# Side-chain replacements in a nanobody against a YCII-related protein

The target is a YCII-related domain-containing protein from the FCB group of bacteria: MPYRCMLRISFGEVGRSLTADEFATNGEKFKGLMQDWKKAGIRLIGTFGNSAHPGGYAHELLLEVNNYDDVGLIDRGLMREIKFESHQVDFGTAREWAEQGWDDA

The starting binder is a nanobody of 117 residues: QVQLQESGGGLVQPGGSLRLSCAASGSISGLNFVGWYRQAPGKQREPVAISISGGSTDYAEPVKGRFTISRDNAQNKVYLQMNSLKPEDTAVYYCWLFDLLNFEVSWGQGTQVTVSS

Predicted structure:
């Protein structure tokens, strides 16, 4: 059964202190992590920007993962490789809500 | 991916003002860090101002109170209003953007600002 993760990356004060070169380095490292996730069978469903986040901005990714062990893979990669204020990984079994009662509109 | 192009540079007397503009080929709304760097002859490129989605801004100490960064998300433009210009503000000014969708930094070509006594 596929599981869902919502990954939120908050840049906060750390992001305000990063140089453009540090952002570029973060970008290359993040692309590397995404390749590792793809190789592990993790699928990117979509991405969102959240400008209403209390830290001023958050980048959000909806991922399809194989099991809870993938949460650890994501979490460790972000903590090791990327400079940012914080991140959250919400894990759960998501039912297709369109199948569970969304109107046929 | 995003292309950036600066304009509005030029020669100005000390105490004068200029408004720099940076046009982006893609959306700058909500998803990006945008800002300005400058590079004087023989020096390293240094930060000037940053605008973070959600309205937060920050400035380098030498320009605080004199420079103001702003956005027009509808026109995909970033501005730098430079007041009370000093000879030490003479530099090439670069617009930059960190694209959070692609995790990439983009730079403009630069625009020359010369503050001449």
């Amino acid at each position: 059964m596929p599981y869902r993760c919502m990954l939120r990356i908050s840049f906060g004060e750390v992001g305000r202190s990063l140089t453009a070169d540090e952002f570029a380095t973060n970008g290359e490292k993040f692309k590397g992590l995404m390749q590792d996730w793809k190789k592990a069978g993790i699928r990117l469903i979509g991405t969102f920007g959240n400008s209403a986040h209390p830290g001023g901005y958050a980048h959000e990714l909806l991922l399809e993962v194989n099991n809870y062990d993938d949460v650890g893979l994501i979490d460790r990669g972000l903590m090791r490789e990327i400079k940012f204020e914080s991140h959250q990984v919400d894990f759960g079994t998501a039912r297709e809500w369109a199948e569970q009662g969304w109107d046929d509109a | 991916q995003v292309q950036l192009q600066e304009s509005g540079g030029g020669l100005v007397q000390p105490g004068g003002s200029l408004r720099l503009s940076c046009a982006a080929s893609g959306s700058i709304s909500g998803l990006n860090f945008v800002g300005w760097y400058r590079q004087a002859p023989g020096k390293q490129r240094e930060p000037v101002a940053i605008s973070i989605s959600g309205g937060s801004t920050d400035y380098a100490e030498p320009v605080k109170g004199r420079f103001t960064i702003s956005r027009d998300n509808a026109q995909n433009k970033v501005y730098l209003q430079m007041n009370s210009l000093k000879p030490e503000d003479t530099a090439v000014y670069y617009c930059w953007l960190f694209d959070l969708l692609n995790f990439e930094v983009s730079w403009g070509q630069g625009t020359q600002v010369t503050v001449s006594s």

The site on the target combines a helical surface, including R16, A20, F23, G27, F30 and K31, with strand residues T47 to G49 and H59, and loop residues such as F11, S51 and Y57. At the outset, the binder's F33, W96, F98 and V105 surround target F23, while its E104 forms a salt bridge with target K31. Numbering is sequential along each chain, not by an antibody scheme.

All structures and binding changes here are computational predictions, not observations. Each round is compared with the parent sequence, the best design up to that point.

## Round 1: F33L/F98V

Computed binding goes down with F33L/F98V. In the parent, F33 in CDR1 lies against target F11, G15 and F23, and F98 in CDR3 also meets F23. The variant has no reliable placement on the target. Removing both rings may leave F23 poorly covered, though their separate effects are unknown.

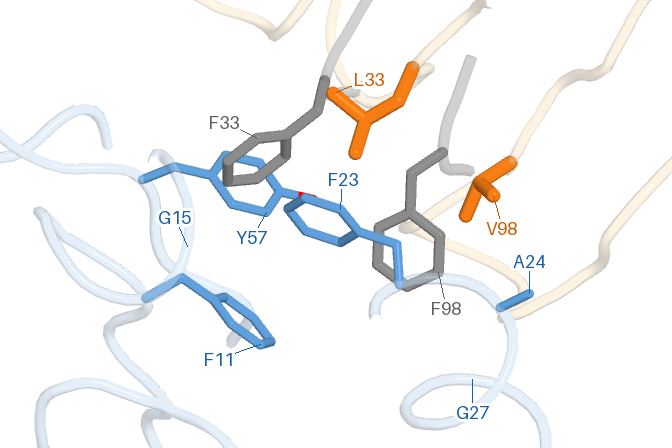
F33L/F98V near target F11, G15 and F23, with old side chains in gray, new ones in orange and target residues in blue. Only one of the repeated predictions is pictured each time, with dashes for its possible hydrogen bonds; the description keeps to bonds found in a majority of the models.

## Round 2: F33W

F33W alone is predicted to be damaging. Tryptophan keeps position 33 aromatic, yet the model no longer settles on a bound arrangement. The double ring may fit poorly in the space that phenylalanine occupies between target F11, G15 and F23.

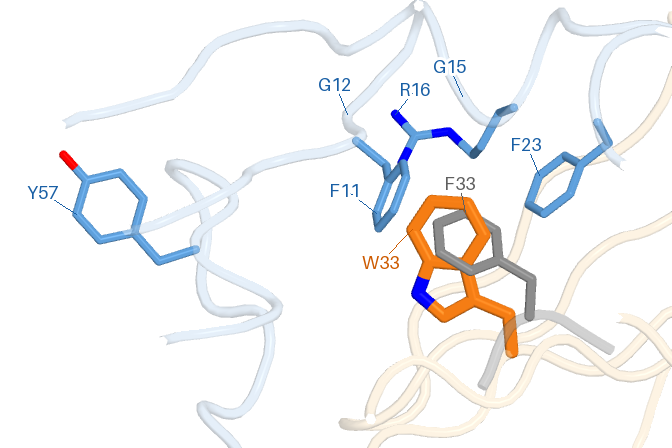
F33W beside target F11, G15, R16 and F23.

## Round 3: S53G/F98L

S53G/F98L gives a predicted loss. Glycine removes the CDR2 side chain resting on target Y57, and leucine replaces the ring against target F23. No dependable complex emerges, so either a looser loop or poorer packing could be responsible.

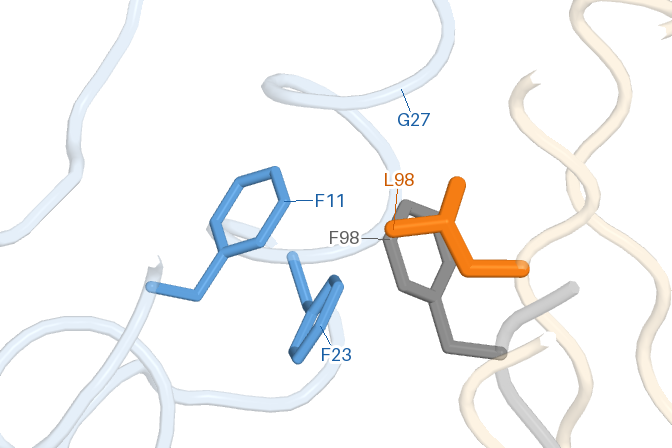
F98L with target F11, F23 and G27.

## Round 4: L100H

L100H is predicted to be tolerated, with binding about unchanged. The CDR3 leucine touches target F11 and Y57. Histidine instead lies against target G49 and hydrogen-bonds to its backbone. Both hydrogen-bond to target H59 through their own backbone, which may explain why such different side chains are accepted. The parent keeps L100.

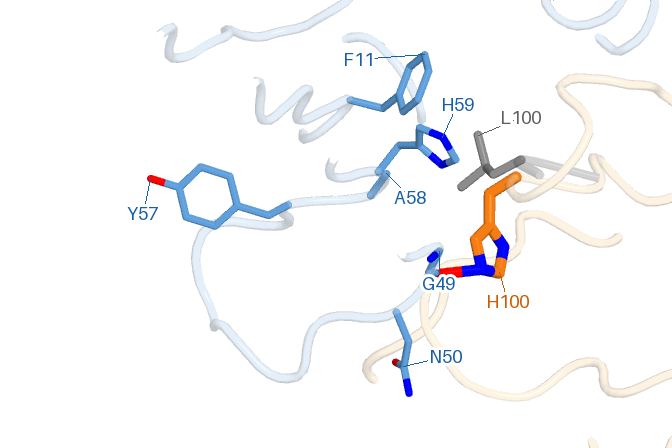
L100H among target F11, G49, Y57 and H59.

## Round 5: W96M

The W96M variant is expected to be a weaker binder. W96 in CDR3 covers target A20 and F23, and with methionine the binder's position becomes uncertain. A thin, flexible chain probably cannot replace the broad, rigid face of tryptophan on this helix.

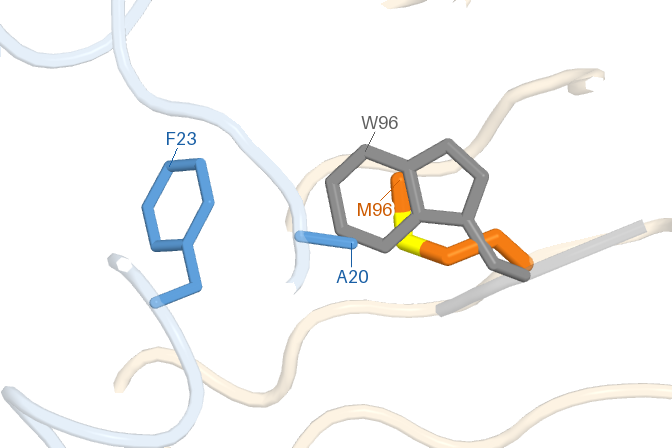
W96M laid onto the parent's pose, next to target A20 and F23.

## Round 6: S53F/F98I/V105K

With S53F/F98I/V105K, computed binding falls. The replacements add bulk beside target Y57, remove a ring from target F23, and put a charge where CDR3 valine meets target F23 and A24. Each could be costly, but without a trustworthy structure or single variants they cannot be separated.

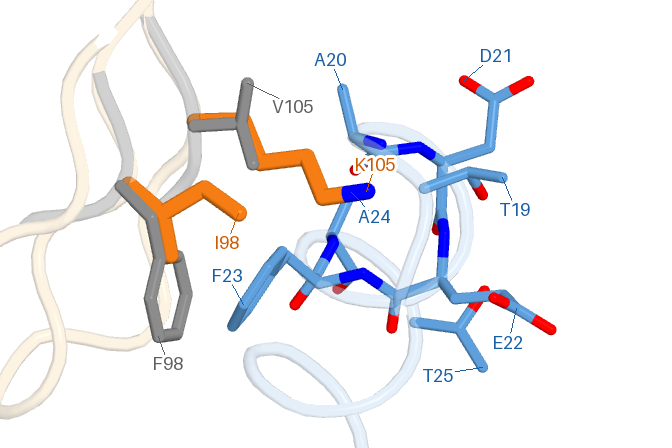
V105K and F98I laid onto the parent's pose, along target residues T19 to T25.

## Round 7: F98Y

F98Y brings a predicted gain. Phenylalanine contacts target F23, whereas tyrosine also reaches target F11, G27 and H59 and forms a hydrogen bond with H59. Nearby, binder L100 trades target F11 for G49, and binder F103 picks up target M34.

The likely lesson is that tyrosine preserves the aromatic packing while offering a hydroxyl to a polar neighbor. Y98 enters the parent sequence.

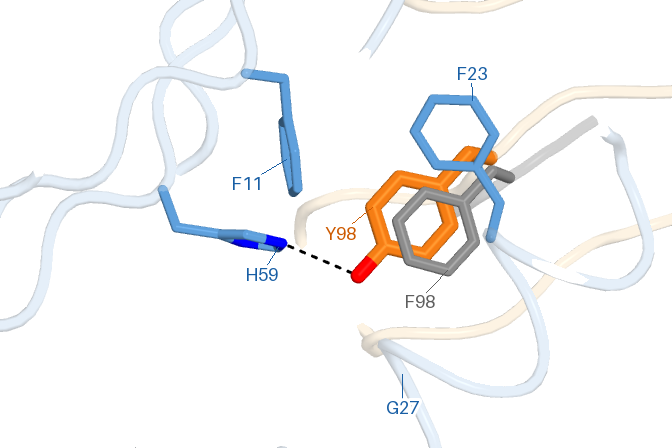
F98Y with target F11, F23, G27 and H59.

## Round 8: L100V

L100V leaves computed binding essentially level. Valine gives up leucine's contact with target G49 but retains both the packing and the backbone hydrogen bond with target H59. Binder F103 gains target T47, while Y98 loses target F11. As with histidine, the backbone bond survives and seems to matter more than the exact side chain. Leucine stays.

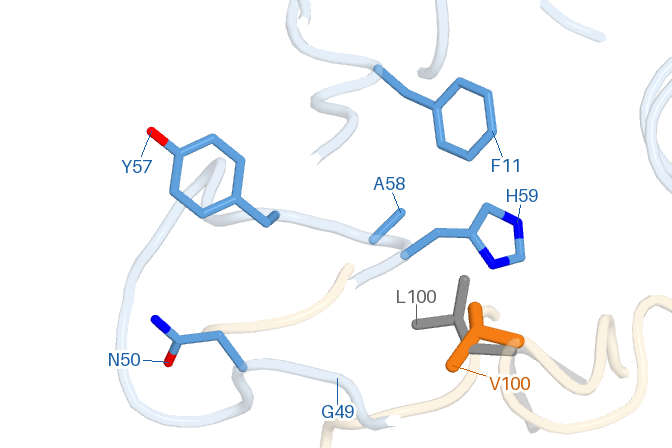
L100V near target G49 and H59.

## Round 9: N102D/F103Y

A large predicted loss follows N102D/F103Y. In the parent's CDR3, N102 only grazes target K31, while F103 nestles among target G27, F30, K31, M34 and H59. The variant cannot be placed with confidence. A hydroxyl may be unwelcome in this largely nonpolar patch, but the new charge at 102 could also contribute, despite the lysine nearby.

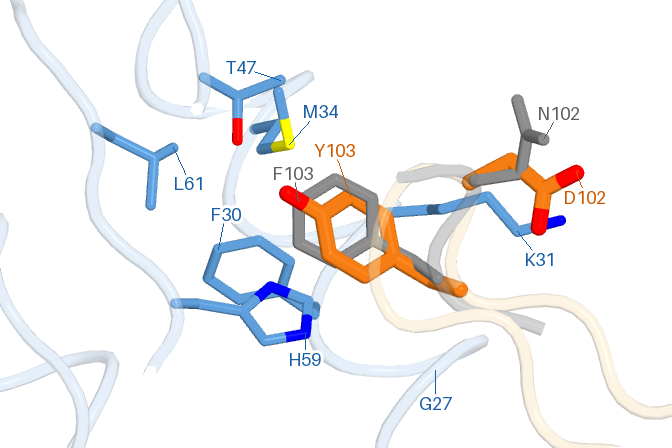
F103Y and N102D with target G27, F30, K31, M34 and H59.

## Round 10: G54P/D58N

G54P/D58N is predicted to be advantageous. Neither original CDR2 residue holds a lasting contact. Now P54 touches target A52, and N58 lies against target R16 and hydrogen-bonds to its backbone. Binder L31 and N32 gain backbone hydrogen bonds with target S51, which F33 also reaches. Binder Y98 loses target F11, and F103 loses target K31.

Proline may stiffen the loop, and asparagine's amide can donate a hydrogen bond where aspartate cannot. The credit belongs to the pair, and both are carried forward.

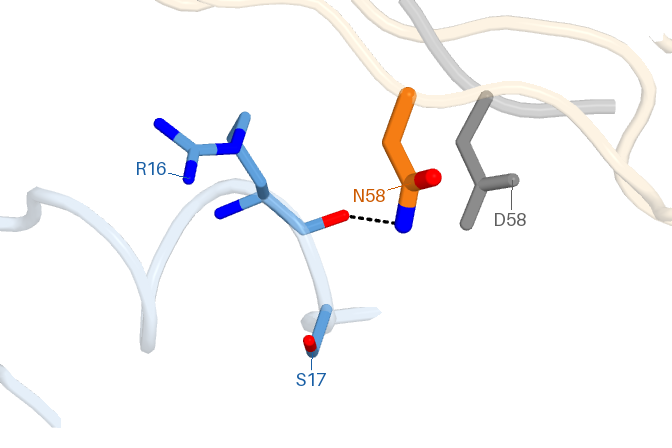
D58N beside target R16 and S17.

## Round 11: F33L/T57S

Computed binding drops for F33L/T57S. Binder F33 contacts target F11, F23, S51 and A58; leucine keeps only F23 of these and adds target Y57. Binder I52 also loses target G15, and L100 loses target N50. At binder position 57 in CDR2, threonine and serine both just brush target R16. The lost ring is therefore the likelier cause, although it is not tested alone.

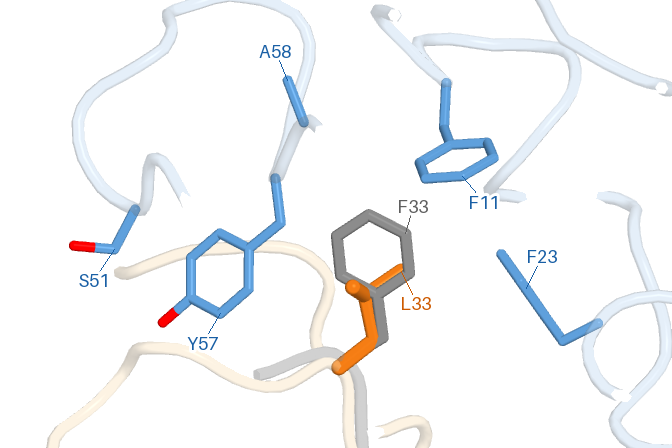
F33L among target F11, F23, S51, Y57 and A58.

## Round 12: I50L/S53A/Y98D

I50L/S53A/Y98D is expected to make a much weaker binder, and no credible bound structure results. In the parent's CDR2, I50 rests on target R16 and F23, and S53 scarcely meets target S51. Y98D looks the most disruptive, putting a short, charged group in place of a ring that packs on target F23 and hydrogen-bonds to H59. The two milder replacements may share the cost.

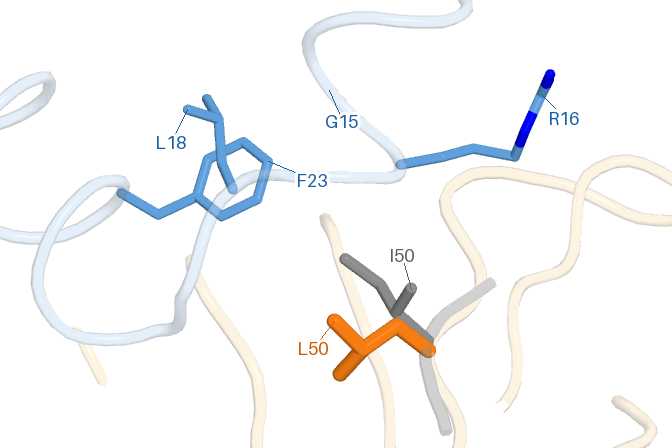
I50L laid onto the parent's pose, near target G15, R16, L18 and F23.

## Round 13: F33W/L101M

Combining F33W with L101M is predicted to be severely damaging. The parent's F33 sits against target F11, F23, S51 and A58, while L101 in CDR3 touches target F48 and hydrogen-bonds through its backbone to T47. The variant's binding geometry is unresolved. Round 2 makes tryptophan a reasonable suspect, but methionine's part is unknown.

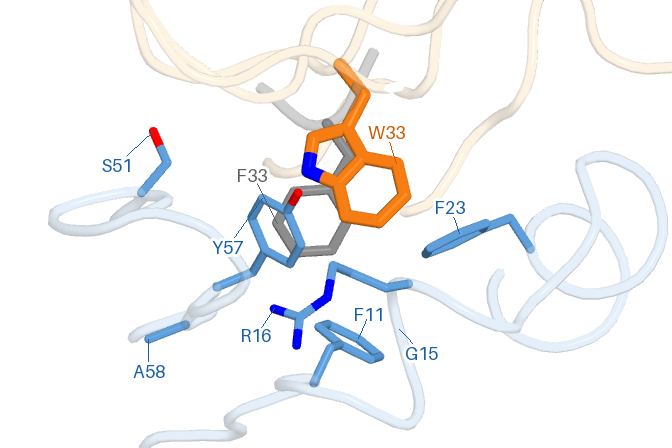
F33W with target F11, F23, S51 and A58.

## Round 14: G30D/I52L/F103L

Computed binding goes up with G30D/I52L/F103L. In CDR1, G30 has a backbone hydrogen bond to target S51; D30 makes one to target Y57 instead and touches target G49. In CDR2, L52 keeps isoleucine's contacts with target G15 and R16, exchanging F11 and G12 for Y57. In CDR3, L103 retains target G27 and F30 and adds K31, but gives up M34, T47, H59 and L61.

Binder L31 and N32 lose their bonds to target S51, and F33 moves from S51 to Y57. Binder L31 now meets target F48, and S53 packs against target S51. The loops seem to find a better collective fit, but the contacts do not single out a cause. All three replacements join the parent sequence.

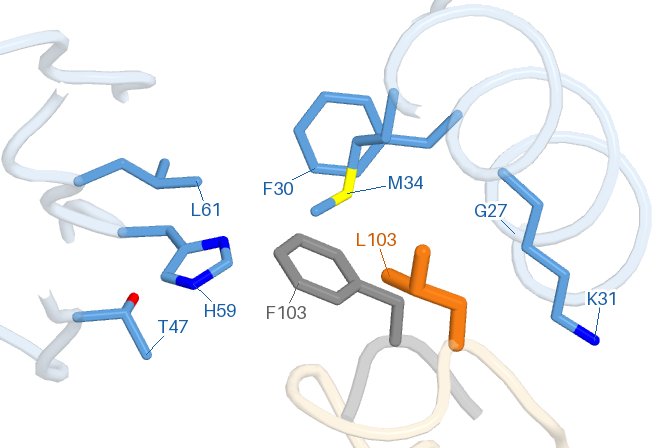
F103L near target G27, F30, K31 and M34.

## Round 15: N58Q

N58Q produces a large predicted loss. Glutamine still touches target R16 but lacks asparagine's hydrogen bond to its backbone, and binder V105 loses target A20. Both side chains carry an amide, so the extra methylene probably puts that group out of register. Hydrogen bonds depend on distance and direction as well as chemistry.

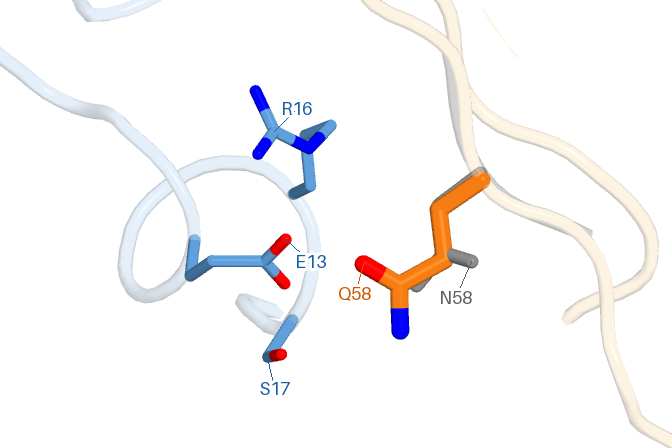
N58Q with target E13, R16 and S17.

## Round 16: L100Y/L103I

Computed binding falls sharply with L100Y/L103I, and the model finds no convincing complex. The parent's L100 lies on target Y57 and H59, and its L103 on target G27, F30 and K31. Tyrosine may exceed the room that accommodates histidine or valine at 100. Alternatively, isoleucine's branch near the backbone may suit 103 less well than leucine or phenylalanine.

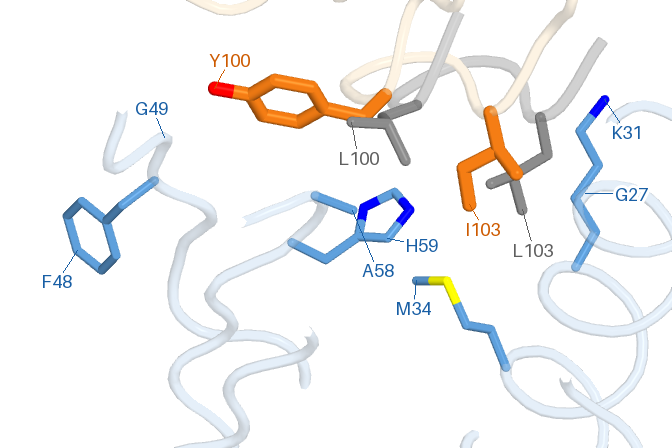
L103I and L100Y near target G27, K31, G49 and H59.

## Round 17: D30G/Y98I

For D30G/Y98I, the prediction is a far weaker binder with no well-defined placement. In the parent, D30 touches target G49 and bonds through its backbone to Y57, while Y98 covers target F23 and G27. Earlier parents manage with glycine at 30, whereas every variant lacking a ring at 98 shows a predicted loss. That points toward Y98I, though position 98 never loses its ring in isolation.

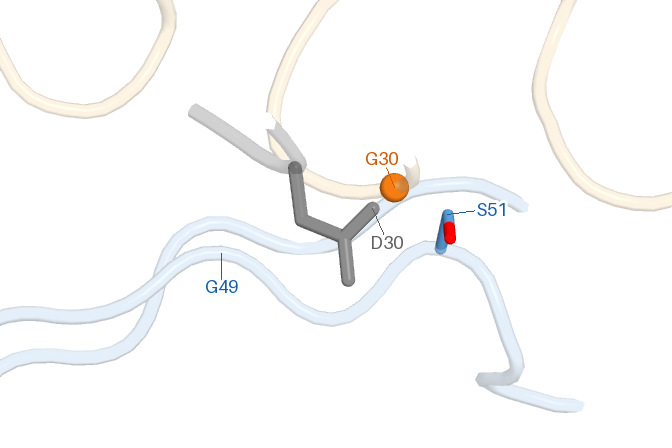
D30G beside target G49 and S51.

## Round 18: S53Y

S53Y is a predicted loss. Serine packs against target S51 and hydrogen-bonds to the backbone of target G56; tyrosine keeps only the packing. Binder S56 also loses target G56, and V105 loses target A20. Tyrosine's hydroxyl lies much farther from the main chain, so it probably cannot stand in for serine's in this close approach.

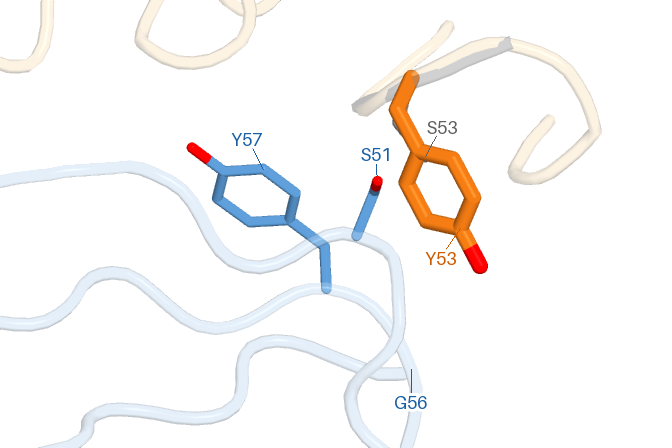
S53Y with target S51, G56 and Y57.

## The resulting design

The best design overall comes from round 14 and carries G30D/I52L/G54P/D58N/F98Y/F103L: QVQLQESGGGLVQPGGSLRLSCAASGSISDLNFVGWYRQAPGKQREPVAISLSPGSTNYAEPVKGRFTISRDNAQNKVYLQMNSLKPEDTAVYYCWLYDLLNLEVSWGQGTQVTVSS

It is predicted to bind far better than the starting nanobody, and its interface is modelled with confidence.

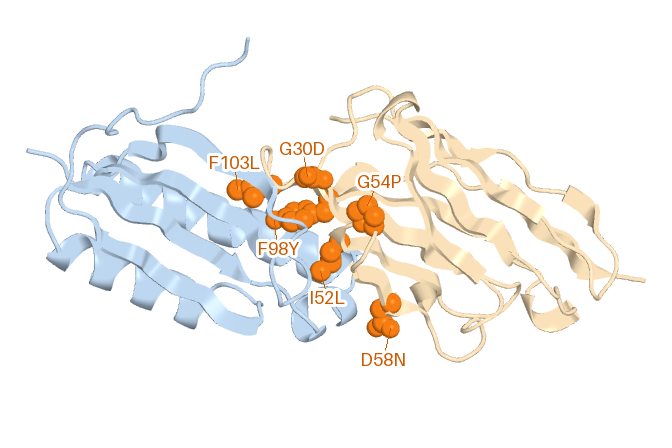
The whole final complex, with the target in pale blue, the binder in pale orange and side chains that differ from the start as orange spheres.

## What this target wants from a binder

The predictions favor a largely aromatic cluster around target F23: phenylalanine at binder position 33, tryptophan at 96 and tyrosine at 98, supported by I50 and V105. Tyrosine at 98 is the one improvement isolated by a single replacement, although its hydrogen bond to target H59 is not seen in the final model.

In CDR2, they favor short polar side chains that reach the target's backbone, with N58 bonding to target R16 and S53 to target G56. P54, L52 and CDR1's D30 are supported only as parts of combinations.

Against target G27 and F30, they favor a nonpolar residue at binder position 103, with leucine in the best design. Position 100 accepts leucine, valine or histidine in the backgrounds tried. Binder E104 keeps its salt bridge to target K31, and framework Y37 and W107 keep their contacts with target A20, but none of these three is tested by replacement.

The clearest things to avoid, according to the predictions, are tryptophan at 33, methionine at 96, tyrosine at 53 and glutamine at 58. Removing the ring at 33 or 98, or placing tyrosine at 100 or 103, also looks unfavorable, though that evidence comes only from combined replacements.